Side-chain substitutions in an antibody Fv designed against a bacterial RNA methyltransferase

The methyltransferase target: MSYDESLASRVREILSSVAGFSEKKMFGGLCFLIHGNMCCGVLQDELVLRLDPKRAQALLSGPHTRPMDFTGRPMKGFVFVEAGGLATDRQLRDRVSMAREFAQSLPRKTGNKLPPRRSTTPPTKRRRA

The starting Fv: VH: QVQLQESGAEVMKPGASVKISCKATGYSFEFTLDEWVKQRPGHGLEWIGEIIPFIGIPYYNEKFKGKATFTADTSSNTAYMQLSSLTSEDSAVYYCARLTLKGEYWGQGTTLTVSS VL: DIELTQSPATLSVTPGDSVSLSCRASQSVGSLLHWYQQKSHESPRLLIKYVSESMSGIPSRFSGSGSGTDFTLSINSVETEDFGMYFCQQSDDEPLTFGGGTKLEIK

Here is the predicted structure of the unmutated complex.
Amino acid sequence: MSYDESLASRVREILSSVAGFSEKKMFGGLCFLIHGNMCCGVLQDELVLRLDPKRAQALLSGPHTRPMDFTGRPMKGFVFVEAGGLATDRQLRDRVSMAREFAQSLPRKTGNKLPPRRSTTPPTKRRRA
Amino acid sequence: QVQLQESGAEVMKPGASVKISCKATGYSFEFTLDEWVKQRPGHGLEWIGEIIPFIGIPYYNEKFKGKATFTADTSSNTAYMQLSSLTSEDSAVYYCARLTLKGEYWGQGTTLTVSS
Amino acid sequence: DIELTQSPATLSVTPGDSVSLSCRASQSVGSLLHWYQQKSHESPRLLIKYVSESMSGIPSRFSGSGSGTDFTLSINSVETEDFGMYFCQQSDDEPLTFGGGTKLEIK
């Protein structure tokens, strides 16, 4: 499975100068991180955003956005944005900026420490050299 | 056409540790949620917990904290559960399940027998 | 922990009969209630998610209903391939829990 490299390049162009930016290729997608915390990703032709749960809910009330659900396991704070919501640079930048702000608000990561799952507010590497 | 293959049956002594693997094949990777379930006669199905491989976050049923440890190796498409300090109460069939955005897949089960 | 009580524990039926399996939750789980089938010597299989949403490939004779604390799995005109165990499962609160199961067996 592959992901839309054109969309990935557009996202990378927005994020590459942000402090702590890194990428991780996942099986079937591409994940963008800020100080080790997932910010957003590209899966096929859709953009995955990690957001504050309240902002995710607000975005879900608008067009081109759907929740992330694992066959009966909704994951709060995560949304997919379909291609219709990413057609213009303004649309893409606005959505990527929301995810960047959320990722920047999280503690910087060198390991995995997270609060209990009751909340959808989950909480930074890498390096290439 | 997704298949989950668990490691084979194990016979262990009390106090030992065991690591059960769950390898996926034929799957085009998406975001997944990897779950582990225990089944014993008389105790039904028990949720042990889960791991979200794309962010590396495990969640455990409080009953199994300290007993079970989850890891995932995305390069080999394999999830692992380690059970420590084994007792006879750990004798059970253990299932891995992989929840995707489109479907839910289960391994064939791993029978663990703990006896002296 | 949210307790799920399934009844009856065993249903003995003839192929062609229609049956209903009950699942009652100790507190409201909203619509976060799912149904699994487990045939002899097989792993569980998700039949229905969110009370009534059938998974792909599940025969139309299976349907689910209910809300809150009371849920039903209905099988219209049972076929020989349907015999086995049926579990309800809630995903509203951790830990996730399963019901004790209903065994559907041939009369």

Binder residues carry the prefix H: (heavy chain) or L: (light chain) and are numbered sequentially along each chain, not by an antibody scheme; target residues have no prefix. All structures and binding changes were computed, not measured.

The site combined a hydrophobic surface, built largely from strand residues Met26, Met38, Leu43, Val48 and Phe80, with a loop running from Met68 to Met75. Initially, H:Phe31, H:Phe54 and H:Leu101 covered the hydrophobic surface, and H:Phe29 lay against Phe27. Both chains held the loop, where H:Glu35 formed a salt bridge with Arg73.

In the first trial, with serine in place of both H:Phe29 and H:Leu33 and alanine in place of H:Leu101, predicted binding went down sharply. The original side chains had packed against Phe27, Phe70, Arg73 and Phe80, whereas the variant could not be placed reliably on the target. Removing so much nonpolar surface was the likely cause, though no single substitution could be blamed.

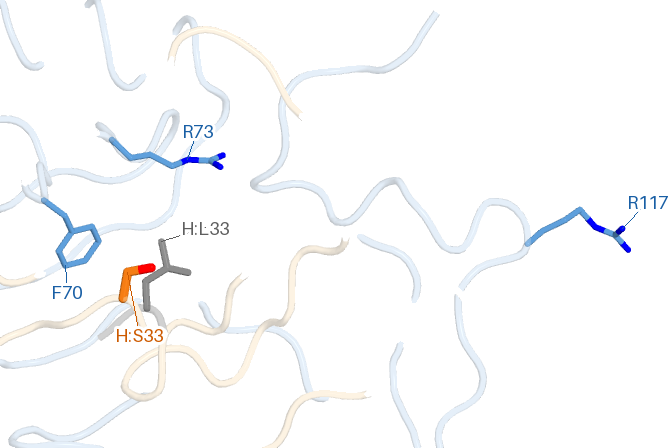
Serine in place of H:Leu33 near Phe70 and Arg73, with the old side chain gray, the new one orange and target residues blue. Each close-up shows one of several predicted models, with close polar atoms joined by dashes; the description keeps to bonds found in a majority of the models.

Taken together, leucine in place of H:Phe29, isoleucine in place of H:Gly103 and arginine in place of L:Glu94 appeared to disfavor modelled binding. H:Phe29 had rested on Phe27, H:Gly103 had grazed Thr71, and L:Glu94 had made no lasting contact. The variant's position was uncertain, leaving the decline unexplained and the starting design as the running best.

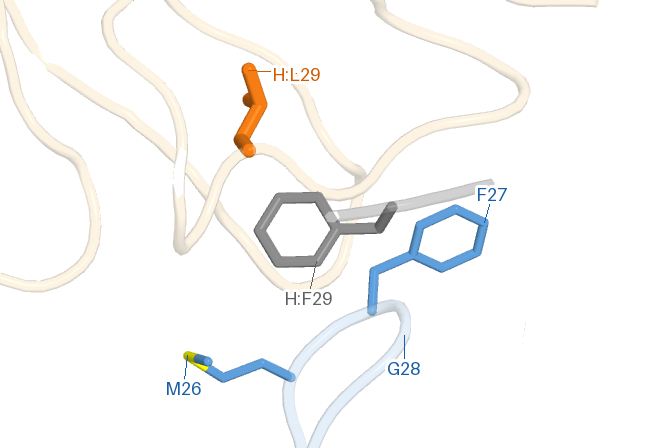
Leucine in place of H:Phe29, overlaid on the earlier pose beside Met26, Phe27 and Gly28.

With glutamate in place of H:Ile57, the predicted association improved. Isoleucine had only brushed Pro122, but glutamate formed salt bridges with Arg50 and Lys109. The binder shifted and lost the hydrogen bond from H:Glu104 to Thr71, a cost that the new charge pairing apparently outweighed. This variant became the running best.

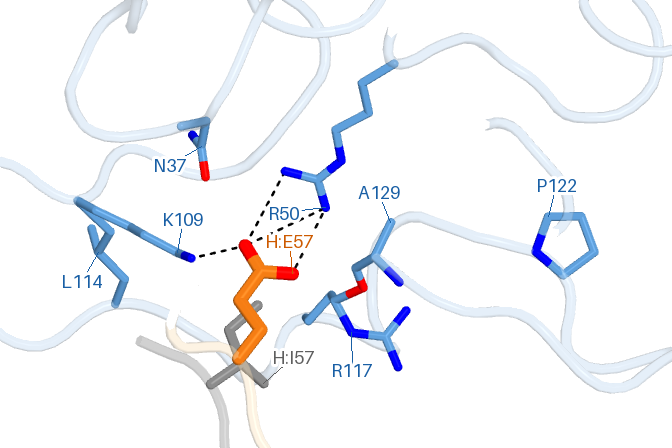
Glutamate in place of H:Ile57, with Arg50, Lys109 and Pro122.

When aspartate was put in place of H:Glu30 and tryptophan in place of H:Phe31, predicted binding went up. The shorter acid largely withdrew from Phe27. As the pose shifted, tryptophan retained phenylalanine's contacts with Leu43 and Met68, gave up Phe70, and reached Cys31, Met38 and Val48. Its larger ring plausibly filled the hydrophobic surface better, although it was not tested alone. Both substitutions were kept.

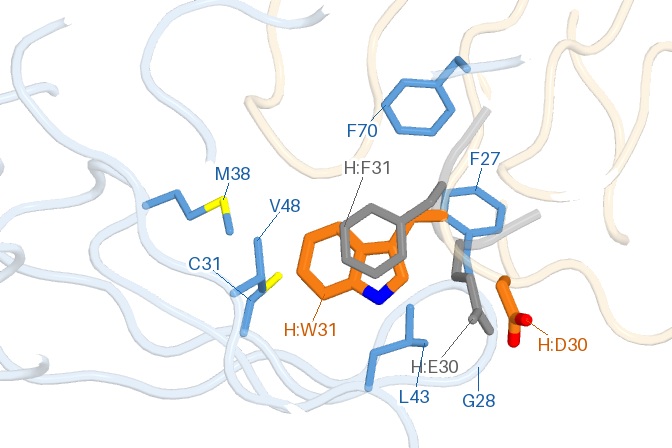
Tryptophan in place of H:Phe31 and aspartate in place of H:Glu30, with Phe27, Cys31, Met38, Leu43 and Val48.

As a pair, glycine in place of H:Leu33 and phenylalanine in place of L:Leu96 strongly disfavored computed binding. Both leucines had packed against Arg73, and H:Leu33 also against Phe70 and Met75. The binder moved, and neither replacement kept a stable contact. An arginine's long side chain can be held by nonpolar neighbors, and losing that support probably contributed. The pair was discarded.

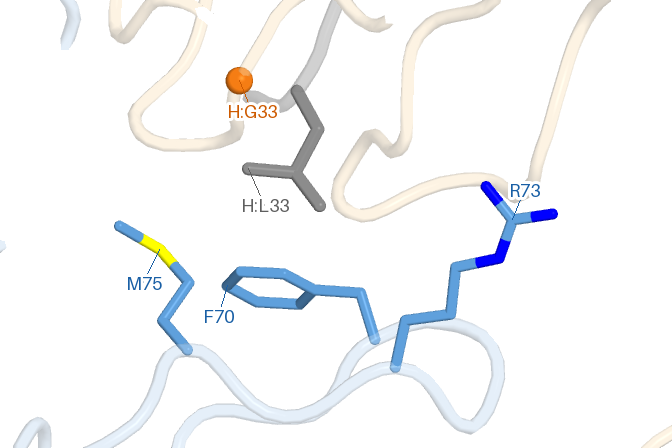
Glycine in place of H:Leu33, with Phe70, Arg73 and Met75.

With aspartate in place of H:Gly56, the modelled association seemed to improve, and the substitution was carried forward. Glycine had made no consistent contact, and aspartate only skimmed Lys109. Elsewhere, L:Leu32 gained packing on Ala129 and L:Lys49 on Gly72, while H:Glu57 lost its packing on Lys109. Extra negative charge near a lysine may have helped, but the contacts gave no clear explanation.

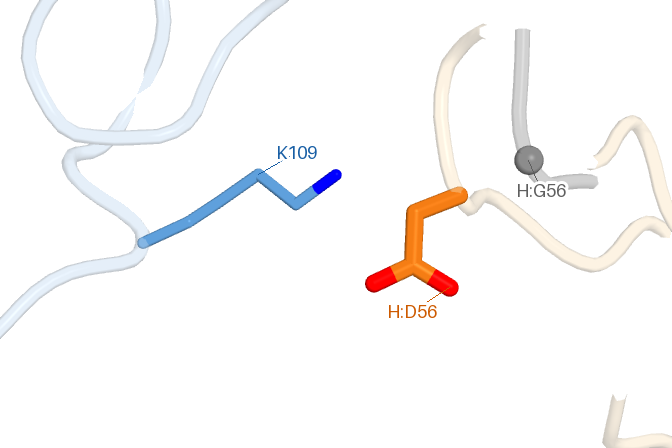
Aspartate in place of H:Gly56, beside Lys109.

When tyrosine was put in place of H:Asp30 and tryptophan in place of H:Glu57, predicted binding fell steeply. Tyrosine packed against Phe27, Gly28 and Leu43 but lacked aspartate's hydrogen bond to the Phe27 backbone. Tryptophan made only glancing contacts where glutamate had paired with Arg50, Lys109 and Arg117, and the pose shifted. Added bulk seemed a poor exchange for these polar interactions, and the running best stood.

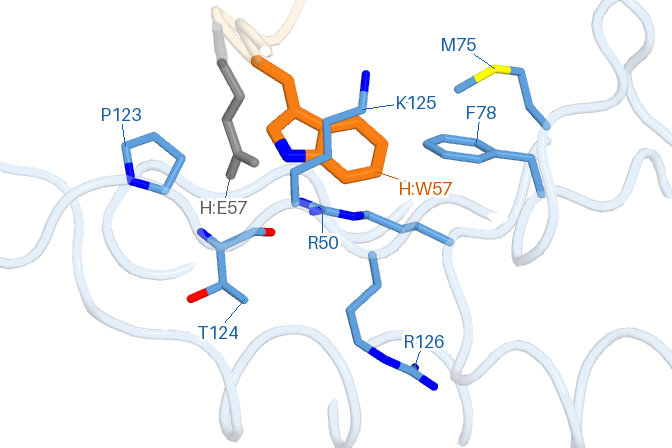
Tryptophan in place of H:Glu57, with Arg50, Phe78 and Arg126.

Taken together, threonine in place of H:Ser28, phenylalanine in place of H:Leu101 and alanine in place of L:Ser91 favored predicted binding. Threonine lay against Phe27 as serine had, and L:Ala91 remained in only light contact near Gly72. Phenylalanine kept leucine's packing on Phe70 and Phe80 and added Leu43 and Met68, while L:Glu94 switched its salt bridge from Arg126 to Arg73. All three substitutions entered the running best, with their separate contributions unresolved.

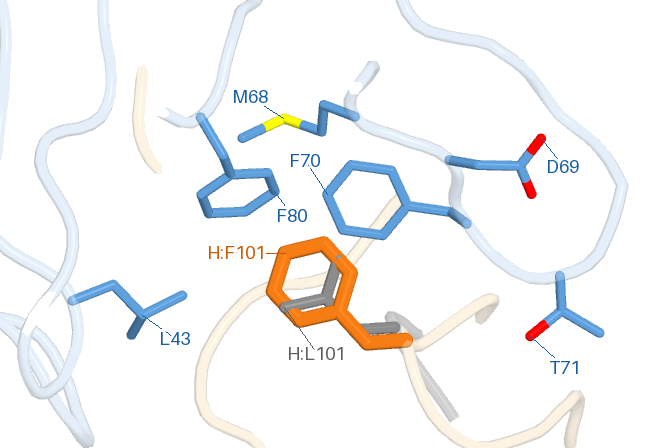
Phenylalanine in place of H:Leu101, with Leu43, Met68, Phe70 and Phe80.

With threonine in place of H:Glu57, the computed association deteriorated. The short, neutral side chain scarcely reached Arg50, and the salt bridges to Arg50 and Lys109 disappeared. The binder also shifted, taking H:Leu33 off Phe70 and Arg73. This single substitution supported the inference that the charge at H:57 mattered, and glutamate stayed.

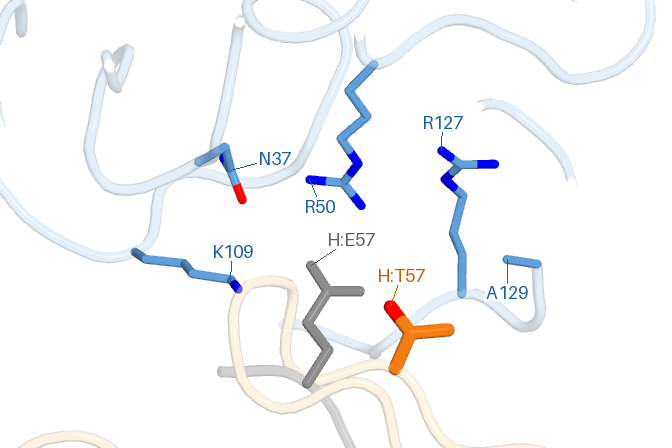
Threonine in place of H:Glu57, with Arg50 and Lys109.

When phenylalanine was put in place of H:Ile55 and isoleucine in place of H:Thr100, predicted binding went down. Hydrogen bonds from these positions to Lys109 and Thr71 survived, as suited bonds made by the binder's backbone. Phenylalanine kept isoleucine's packing on Met38 and Phe78 but lost Arg50, and contacts around H:Trp31 and H:Phe54 rearranged. The ring may have fitted less well, although H:Ile100 could also have been responsible. Neither was kept.

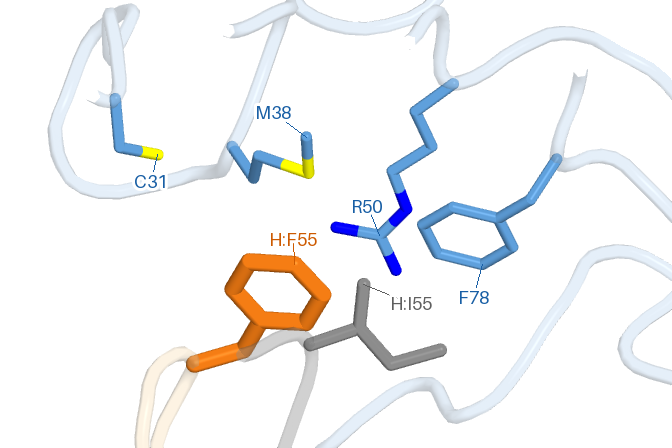
Phenylalanine in place of H:Ile55, with Met38, Arg50 and Phe78.

In combination, tyrosine in place of H:Ile55 and glutamine in place of H:Glu57 appeared to disfavor modelled binding heavily. In a shifted pose, tyrosine packed on Arg50 and Phe78 but lost Met38 and the backbone hydrogen bond to Lys109. Glutamine, similar to glutamate in size but uncharged, made no lasting contact. This again pointed to charge, though tyrosine may have shared the blame. The running best was unchanged.

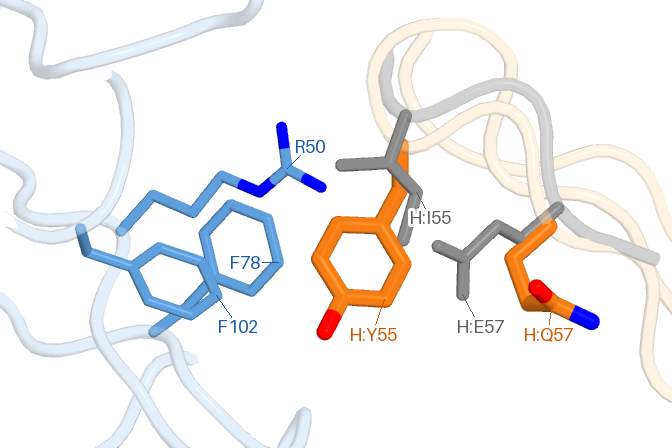
Tyrosine in place of H:Ile55 and glutamine in place of H:Glu57, near Arg50 and Phe78, with the earlier binder overlaid on the new pose.

With leucine back in place of H:Phe101, the predicted association seemed to hold. Leucine lost Leu43 but still packed against Met68, Phe70 and Phe80. An aromatic ring thus appeared unnecessary here, and the earlier gain from three substitutions probably owed little to phenylalanine alone. The running best retained H:Phe101.

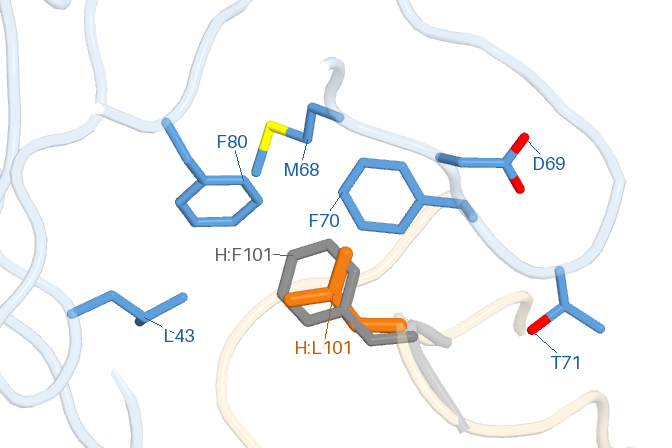
Leucine in place of H:Phe101, with Leu43, Met68, Phe70 and Phe80.

When tryptophan was put in place of H:Phe101, predicted binding went down. It kept Met68, Phe70 and Phe80 but exchanged Leu43 for the polar Asp69, while H:Ile55 lost its packing on Arg50. Since leucine had given up Leu43 without penalty, excess bulk was the likelier explanation. Phenylalanine remained.

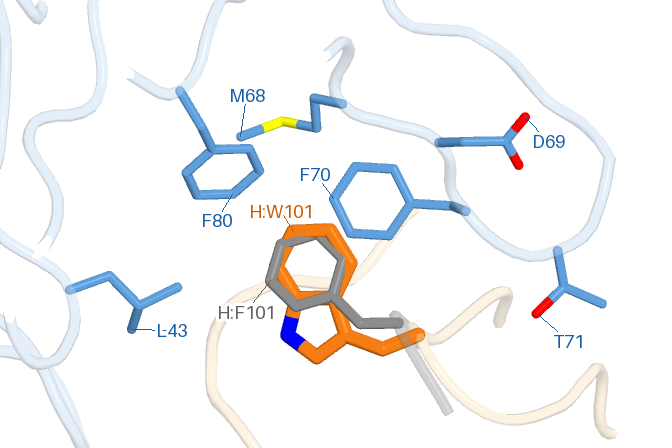
Tryptophan in place of H:Phe101, with Leu43, Met68, Asp69, Phe70 and Phe80.

Taken together, asparagine in place of H:Phe29 and phenylalanine in place of H:Leu99 appeared to favor computed binding. Asparagine packed against Phe27, which H:Phe29 by then only grazed, and H:Phe99 met Phe70 and Arg73 as leucine had. New hydrogen bonds joined the backbones of H:Asp30 and Phe27 and linked H:Trp31 to the Gly28 backbone. Better seating of this binder loop may have outweighed the loss of salt bridges from H:Glu50 and L:Glu94 to Arg73. Both substitutions were adopted.

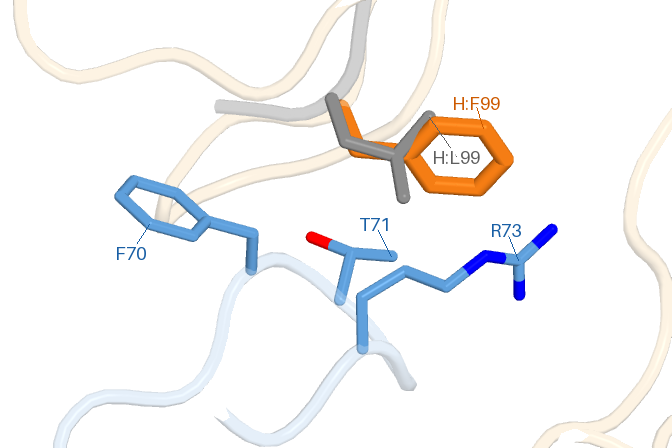
Phenylalanine in place of H:Leu99, with Phe70, Thr71 and Arg73.

With tyrosine in place of H:Asn29 and leucine in place of H:Phe99, the predicted association deteriorated, and both were rejected. Leucine kept the same partners, and H:Glu50 regained its salt bridge to Arg73. Tyrosine, however, lay against Gly28 instead of Phe27, and the newly gained hydrogen bonds of H:Asp30 and H:Trp31 vanished. This suggested that a large ring at H:29 hindered the loop's fit, though an effect of H:99 could not be excluded.

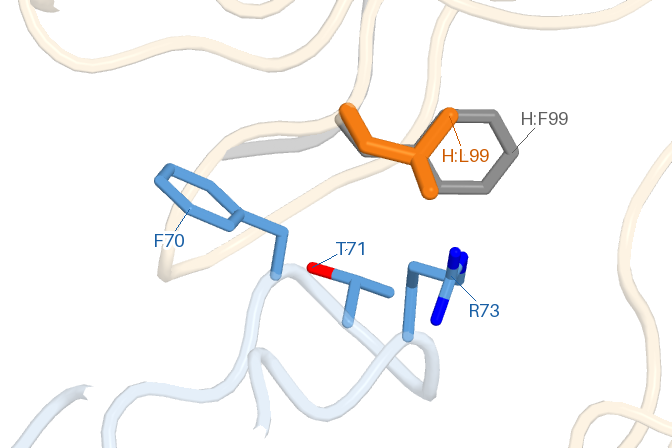
Leucine in place of H:Phe99, with Phe70, Thr71 and Arg73.

The best design overall carried H:Thr28, H:Asn29, H:Asp30, H:Trp31, H:Asp56, H:Glu57, H:Phe99, H:Phe101 and L:Ala91. Its interface was modelled with confidence, and its predicted binding was far better than at the start.

The final Fv: VH: QVQLQESGAEVMKPGASVKISCKATGYTNDWTLDEWVKQRPGHGLEWIGEIIPFIDEPYYNEKFKGKATFTADTSSNTAYMQLSSLTSEDSAVYYCARFTFKGEYWGQGTTLTVSS VL: DIELTQSPATLSVTPGDSVSLSCRASQSVGSLLHWYQQKSHESPRLLIKYVSESMSGIPSRFSGSGSGTDFTLSINSVETEDFGMYFCQQADDEPLTFGGGTKLEIK

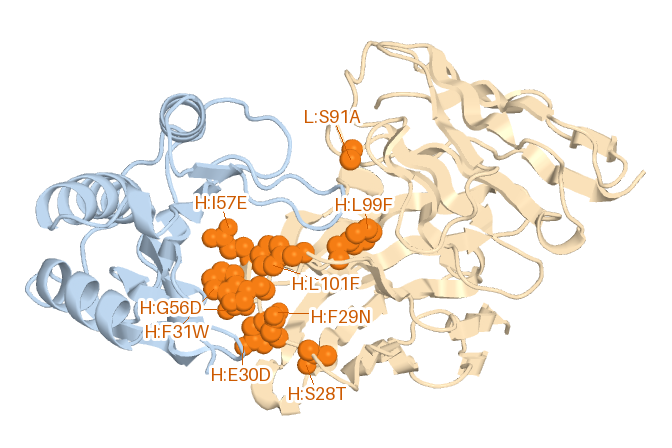
The final complex, with the target pale blue, the binder pale orange and side chains that differ from the start as orange spheres.

The predictions most clearly favored glutamate at H:57, facing Arg50 and Lys109, with aspartate beside it at H:56. On the hydrophobic surface they favored H:Trp31, alongside H:Phe54 and H:Ile55, and either leucine or phenylalanine at H:101. The loop around Phe70 and Arg73 was held by nonpolar side chains at H:33, H:99 and L:96, the salt bridge from H:Glu35, and hydrogen bonds from the H:100 backbone to Thr71. Near Phe27 and Gly28, the preferred design had the compact, polar H:Asn29 and H:Asp30 and bonded to the target's backbone. The predictions argued against a neutral residue at H:57 and tryptophan at H:101 and, less firmly because other substitutions accompanied them, against tiny residues at H:33, aromatic rings at H:55 and tyrosine at H:29 or H:30.